Student: The target is the YjbR protein from Paracoccus: MSDVSPAAGALDGARAAWDCLQSVALPAGWRRDLTENGFIQHDLRFYHGDDWMFSAVMNQGWVLWYSRRPAIRAGLVDPAAMLDAFPDARWKDKGEVKLRLSDESQAQAVWDWTMGR

The starting nanobody, numbered sequentially along its chain, is: ELQLVESGGGLVQAGGSLTVSCAASGRPLSDFVTGWSRQAPGKERELVAVIFVNGALYYADTVKGRFTISRDNAKNTLYLQMNSLKPEDTAMYYCAAKEEDELDNEYWGQGTQVTVSG

Structure prediction before any mutation:
């Protein structure tokens, strides 16, 4: 599967955030899969073993970074700490957290914060 | 809750034109990224055209210049005008809508068949 065009009209900053998350080095035991099952769905899913930990979902003006309950249960994301570190982060039902990433710097920052850099 | 119902499909000769419609109820389409996808038998679904929340438009290269997407917010209806139709445009055409800030929050119609005969 070649370059997934993010692609349906995405702005340059969102594209840069997406490219960043496609290219970050993964720790051992992690994998990253692109899922395109949907209308305009470009969802880059991050797994540790069988656990779906995060999603990066392409939007026109941002990448939606979604921290799922397995990531929270594993201690990679403390929701209160994330909301403090990233003022634009928002609480979701069921204790999950979402954050809009509008450029490469924001994508790198949340990755480094989450994965211990 | 958003519901989407397509109509207007049918049999058309190559080179002809057809408009398909998608009537929405429950919520305004203007709140969503809206568009059309299509799926030919035995093939993967492919994106055809999109209207973003801010009104920007996108077309797949395979239909650009031949297809026009539009939305009538007063009628809460999405349209796809298809001109210069080719046999390879034969597919089930689906109306779809997605909220921008949600994981997996998409709405789909049941589709309308477009068949282009030579």
């Amino acid at each position: 599967m070649s370059d997934v065009s993010p692609a349906a009209g995405a702005l340059d900053g969102a594209r840069a955030a997406w490219d960043c998350l496609q290219s970050v080095a993964l720790p051992a035991g992690w994998r990253r899969d692109l899922t395109e099952n949907g209308f305009i769905q470009h969802d880059l899913r991050f797994y540790h073993g069988d656990d779906w930990m995060f999603s990066a979902v392409m939007n026109q003006g941002w990448v939606l970074w979604y921290s799922r309950r397995p990531a929270i249960r594993a201690g990679l994301v403390d929701p209160a700490a994330m909301l403090d570190a990233f003022p634009d982060a928002r609480w979701k039902d069921k204790g999950e957290v979402k954050l809009r990433l509008s450029d490469e710097s924001q994508a790198q920052a949340v990755w480094d914060w989450t994965m211990g850099r | 809750e958003l519901q989407l119902v397509e109509s207007g499909g049918g049999l058309v000769q190559a080179g002809g034109s057809l408009t398909v419609s998608c009537a929405a109820s429950g919520r305004p389409l203007s709140d969503f990224v809206t568009g059309w996808s299509r799926q030919a038998p035995g093939k993967e679904r492919e994106l055809v055209a999109v209207i973003f929340v801010n009104g920007a438009l996108y077309y797949a290269d395979t239909v650009k210049g031949r297809f026009t997407i539009s939305r009538d917010n007063a009628k809460n209806t999405l349209y796809l005008q298809m001109n210069s139709l080719k046999p390879e445009d034969t597919a089930m055409y689906y109306c779809a809508a997605k909220e921008e800030d949600e994981l997996d929050n998409e709405y789909w119609g049941q589709g309308t068949q477009v068949t282009v005969s030579g």

Tutor: All structures and binding changes here are computed predictions, not measurements.

Student: What does the first trial, D104Y in the binder's CDR3, do?

Tutor: It scores about level with the start, which remains the working design. D104 hydrogen-bonds to target Q41 and forms a salt bridge with target R45, but sits near the like charge of target D43. Tyrosine instead rests against target W52 and hydrogen-bonds to target R68, apparently an even trade.

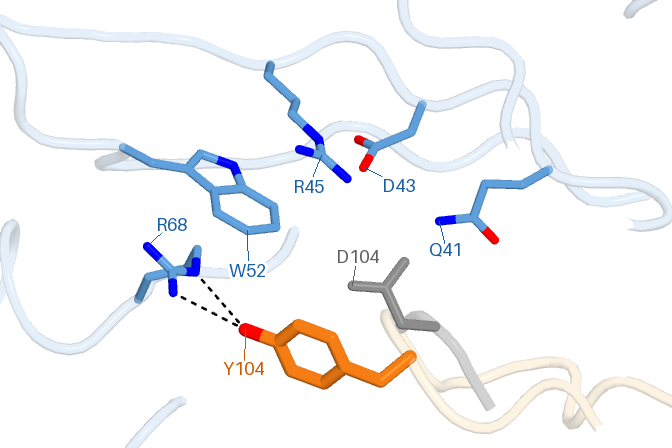
D104Y near target Q41, D43, R45, W52 and R68, with the old side chain gray, the new one orange and target residues blue. Each close-up shows one of several predicted models, with close polar atoms joined by dashes; the discussion ignores those that don't recur across predictions.

Student: What about D104G together with E106D, also in CDR3?

Tutor: Predicted binding is essentially unchanged, so neither is kept. Glycine gives up the contacts of D104, while binder L103 gains one with target R68. The shorter acid at 106 still touches target G38 and hydrogen-bonds to the backbone of target F39, but loses its packing against F39.

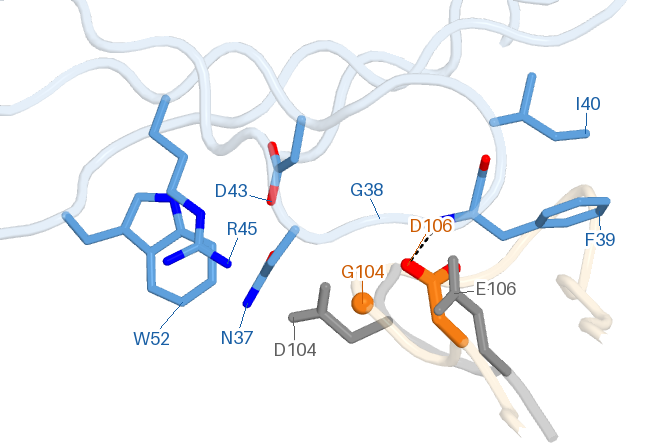
D104G and E106D, with target G38, F39, D43 and R45.

Student: And D101V, in the same loop?

Tutor: It scores far below the working design. D101 hydrogen-bonds to target W62, makes a backbone hydrogen bond with target K98 and pairs with the charge of target R100. With valine, the binder has no reliable placement. The likely reason is that a hydrocarbon cannot replace the carboxylate's polar interactions.

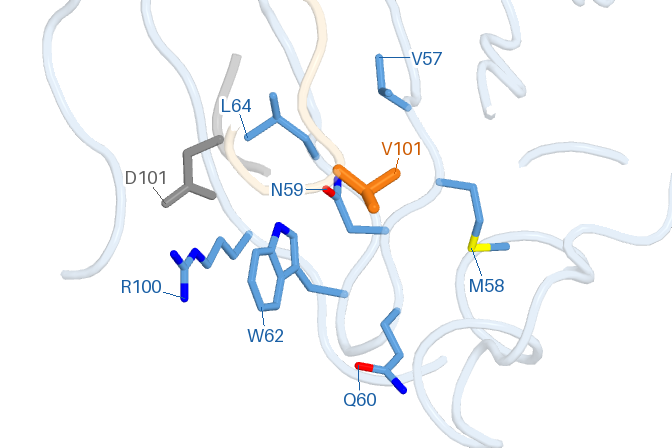
D101V laid onto the earlier pose, near target W62, L64 and R100.

Student: How does Y58Q in CDR2 fare?

Tutor: It makes little difference to predicted binding, and tyrosine stays. The ring lies against target A8, whereas glutamine finds no lasting partner, which suggests that this contact contributes little.

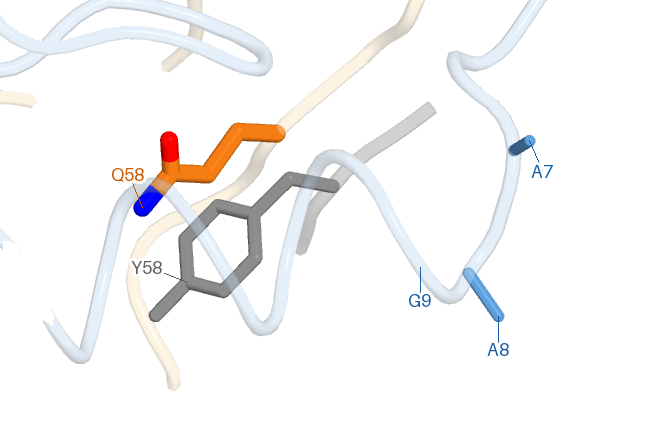
Y58Q beside target A7, A8 and G9.

Student: What happens with V33N in CDR1 plus E106D?

Tutor: The pair is predicted to improve binding greatly and gives the new working design. N33 touches target I40 as valine does, and D106 retains the glutamate's contacts with target G38 and F39. The gains appear elsewhere: binder R45 hydrogen-bonds to the backbone of target N37, binder K98 meets target F39, and binder D101 meets target L64. The interface may settle more snugly, though neither mutation is tested alone here.

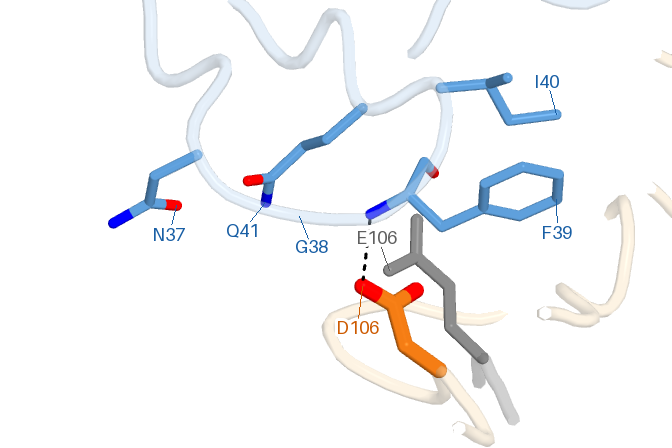
E106D beside target N37, G38, F39 and I40.

Student: From there, what do Y58L and the CDR3 mutation E102Y do?

Tutor: Together they score below the working design. Leucine reaches target V4, where Y58 now has no stable contact. Tyrosine at 102 leans on target K92 but gives up the glutamate's salt bridges to target K92 and K98. Losing that charge pairing is a plausible cost, although the two effects cannot be separated.

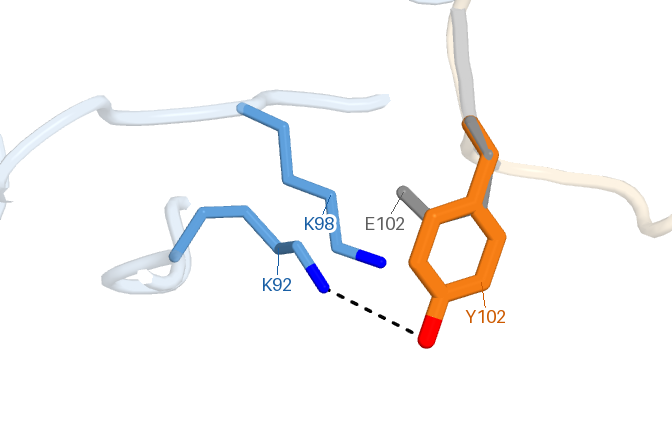
E102Y with target K92 and K98.

Student: How about F52V in CDR2 with D101I?

Tutor: This is predicted to impair binding severely. No dependable pose emerges to show what replaces the contact of F52 with target Q60 or the polar network of D101. The result resembles D101V, but removing the ring may also hurt.

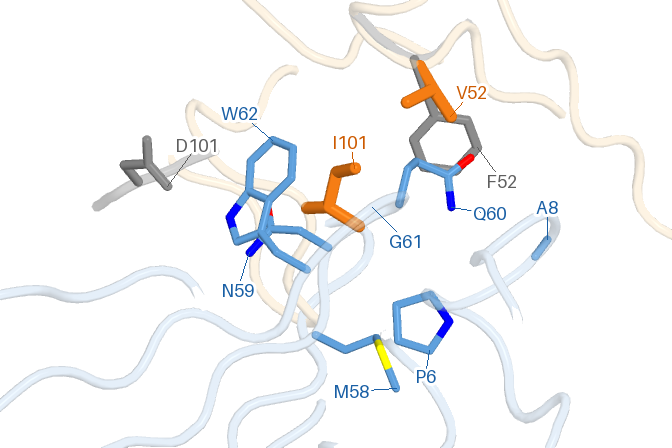
F52V and D101I laid onto the earlier pose, near target N59, Q60 and W62.

Student: Suppose N33V is combined with F52W?

Tutor: That variant scores below the working design. Tryptophan spreads across target I40, N59 and Q60 and hydrogen-bonds to the backbone of target A8. However, valine only grazes target F39 and I40, and binder L47 and D106 lose their packing on I40 and F39, respectively. The larger ring's gains may come at its neighbours' expense.

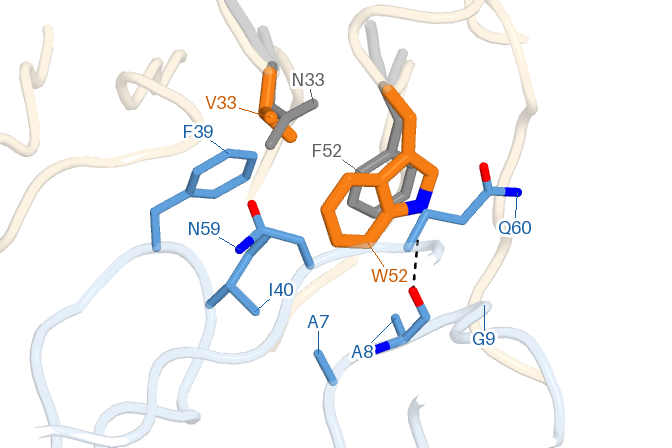
N33V and F52W among target A8, F39, I40, N59 and Q60.

Student: What does D104T do?

Tutor: It falls far below the working design. Threonine loses the salt bridge to target R45 and merely brushes target Q41, and the contacts gained with V33N and E106D disappear. Tyrosine and glycine lose that bridge harmlessly in the starting design, so charge alone is a poor explanation. Threonine's branching may distort the loop, or this design may be more sensitive here.

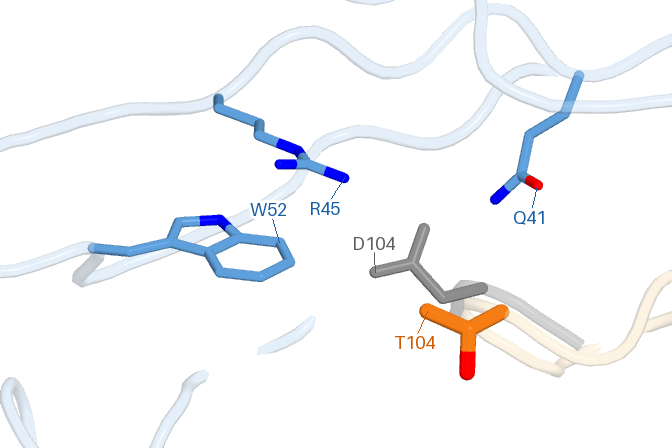
D104T near target Q41, R45 and W52.

Student: And F52W by itself?

Tutor: It is predicted to impair binding. Tryptophan adds target I40 and N59 to the existing Q60 contact, but binder R45, K98 and L103 lose their contacts with target N37, F39 and R68, respectively. Its bulk seems to disturb the fit even with N33 in place.

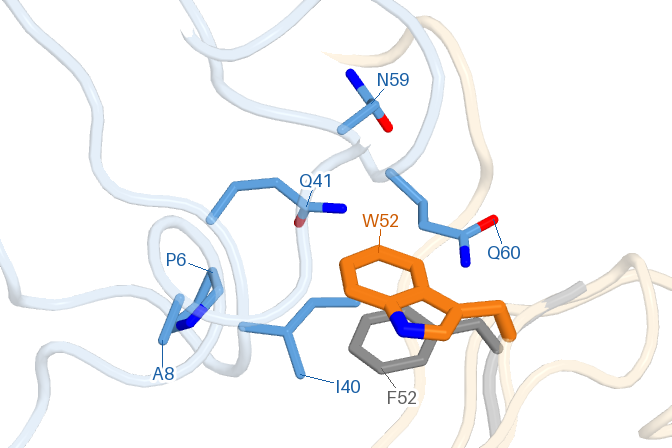
F52W beside target I40, N59 and Q60.

Student: What comes of V50I and F52S, both in CDR2?

Tutor: They score far below the working design. Isoleucine keeps the valine's contact with target F39 and adds I40, but serine scarcely reaches target Q60. Binder D101 and L103 also lose packing on target L64 and S55. Position 52 may need a ring to fill its space, though V50I could share the blame.

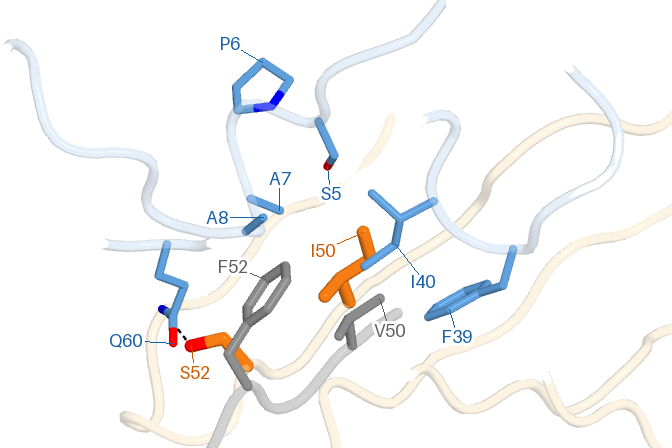
V50I and F52S with target F39, I40 and Q60.

Student: How does E100I in CDR3 turn out?

Tutor: Predicted binding is sharply impaired. Isoleucine keeps both the backbone hydrogen bond with target N59 and the packing on target W62, so local contacts do not explain the drop. Elsewhere, contacts move toward target I40 and Q41 and away from N37, F39 and L64.

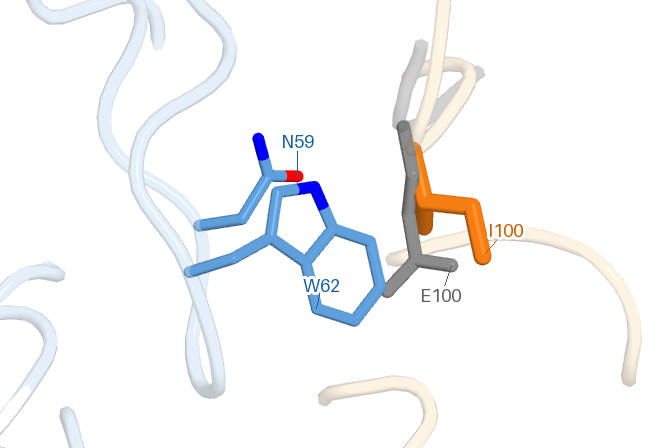
E100I next to target N59 and W62.

Student: What about N105P, further along CDR3?

Tutor: It scores above the working design and is carried forward. Asparagine has no persistent target contact, whereas proline sits against target F39. The pose shifts: binder N33 trades its packing on target I40 for a hydrogen bond to the F39 backbone, binder L47 moves from target I40 to G38, and binder F52 picks up I40. Proline packs well against aromatic rings and restricts the backbone, and either property could help.

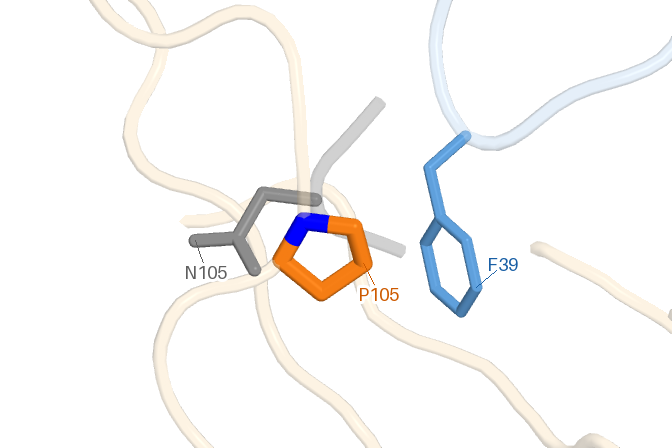
N105P with target F39.

Student: What does F52Y do in that setting?

Tutor: It is predicted to improve binding and joins the working design. In the shifted pose, phenylalanine contacts target F39, I40 and Q41. Tyrosine keeps the latter two and hydrogen-bonds to the backbone of target G38, while binder D101 regains target L64. The hydroxyl probably supplies a polar anchor with little extra bulk.

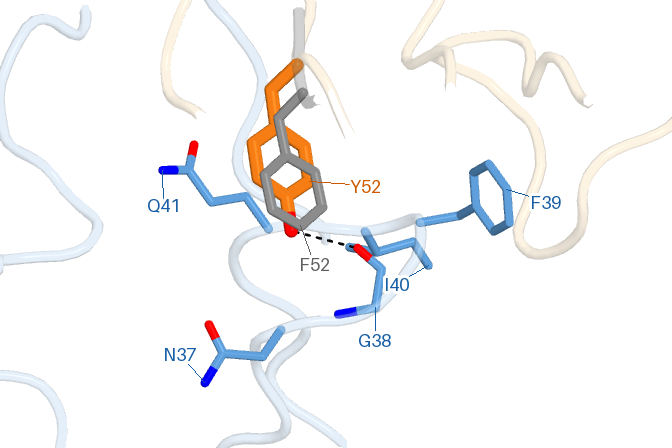
F52Y beside target G38, F39, I40 and Q41.

Student: And Y52F together with A96G in CDR3?

Tutor: The pair scores far below the working design. Phenylalanine gives up the hydrogen bond to target G38, and glycine removes the methyl group that rests on target F39. The drop exceeds what undoing F52Y would suggest, so A96G probably adds a cost, through lost packing or a looser loop.

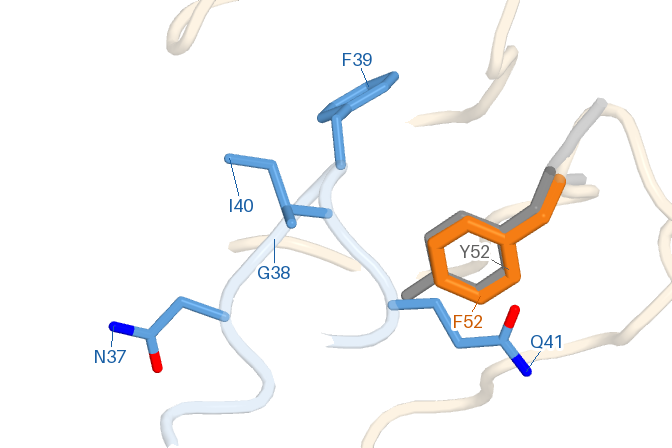
Y52F beside target G38, F39, I40 and Q41.

Student: How does D101V behave in the current working design?

Tutor: It is again predicted to impair binding heavily. Aspartate engages target W62, L64, K98 and R100, and the valine variant cannot be placed with confidence. The gains at binder positions 33, 52, 105 and 106 evidently do not compensate.

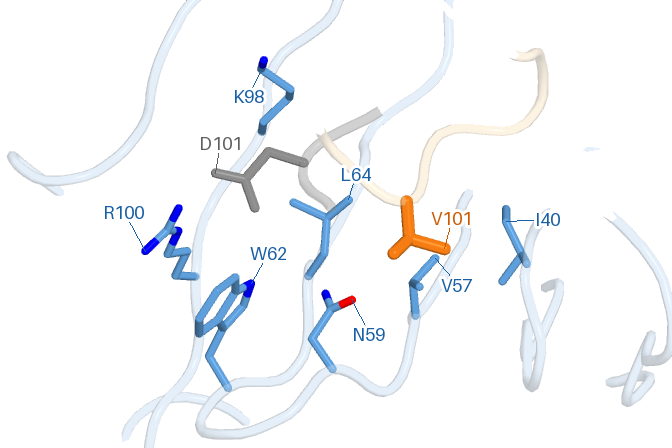
D101V laid onto the earlier pose, near target W62, L64, K98 and R100.

Student: What about V50S with D101L?

Tutor: This lands far below the working design, with no trustworthy pose. Serine replaces a nonpolar partner of target F39, and leucine cannot form the salt bridge to target R100. Both may matter, but the outcome matches every other hydrophobic replacement of D101.

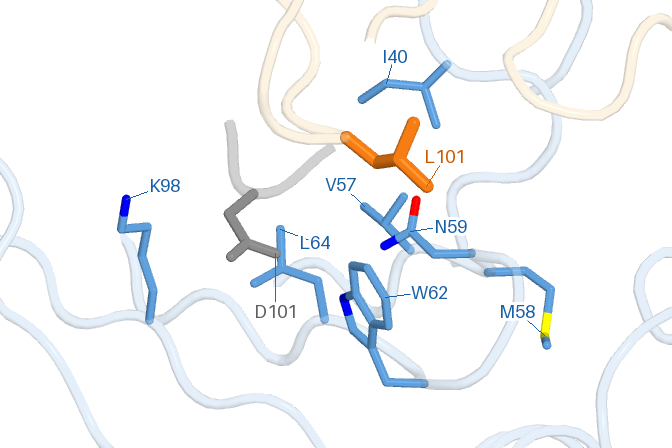
D101L laid onto the earlier pose, near target W62, L64 and K98.

Student: Which design is best overall?

Tutor: The one carrying V33N, F52Y, N105P and E106D, which scores far above the start and has a confidently predicted interface: ELQLVESGGGLVQAGGSLTVSCAASGRPLSDFNTGWSRQAPGKERELVAVIYVNGALYYADTVKGRFTISRDNAKNTLYLQMNSLKPEDTAMYYCAAKEEDELDPDYWGQGTQVTVSG

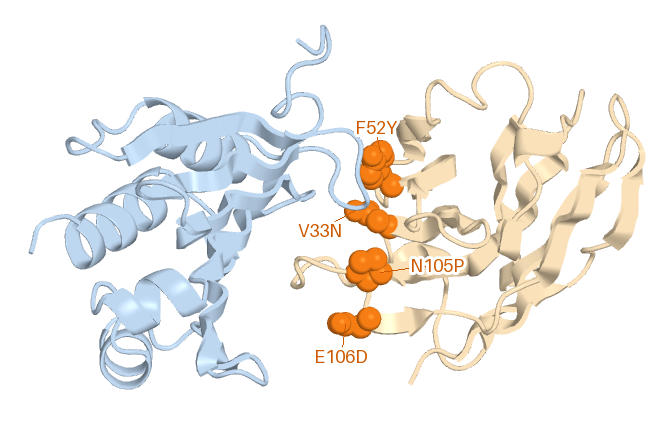
The final complex, with the target pale blue, the binder pale orange and side chains that differ from the start as orange spheres.

Student: So what does this target want from a binder?

Tutor: The predictions favor an acidic CDR3 facing the basic residues on the target's strands. Binder D101, paired with target R100 and W62, has the strongest support. Binder E102 bridges to target K92 and K98, and binder D106 also reaches K92 in the final pose. Binder L103, never varied, lies against target I40, W52, S55, Y66 and R68.

They also favor compact nonpolar side chains around target F39, supplied by binder L47, V50, A96 and P105. Beside these, binder N33 and Y52 provide hydrogen bonds to the backbone of that target loop.

The changes to avoid are hydrophobic residues at binder 100 or 101, threonine at 104 and, at least in the earlier pose, tryptophan at 52. Paired mutations also argue, less directly, against shrinking 52 or 96 or removing the charge at 102. Position 58 looks tolerant in the starting design. Extra contacts at one residue are no guarantee of better predicted binding when others are lost across the interface.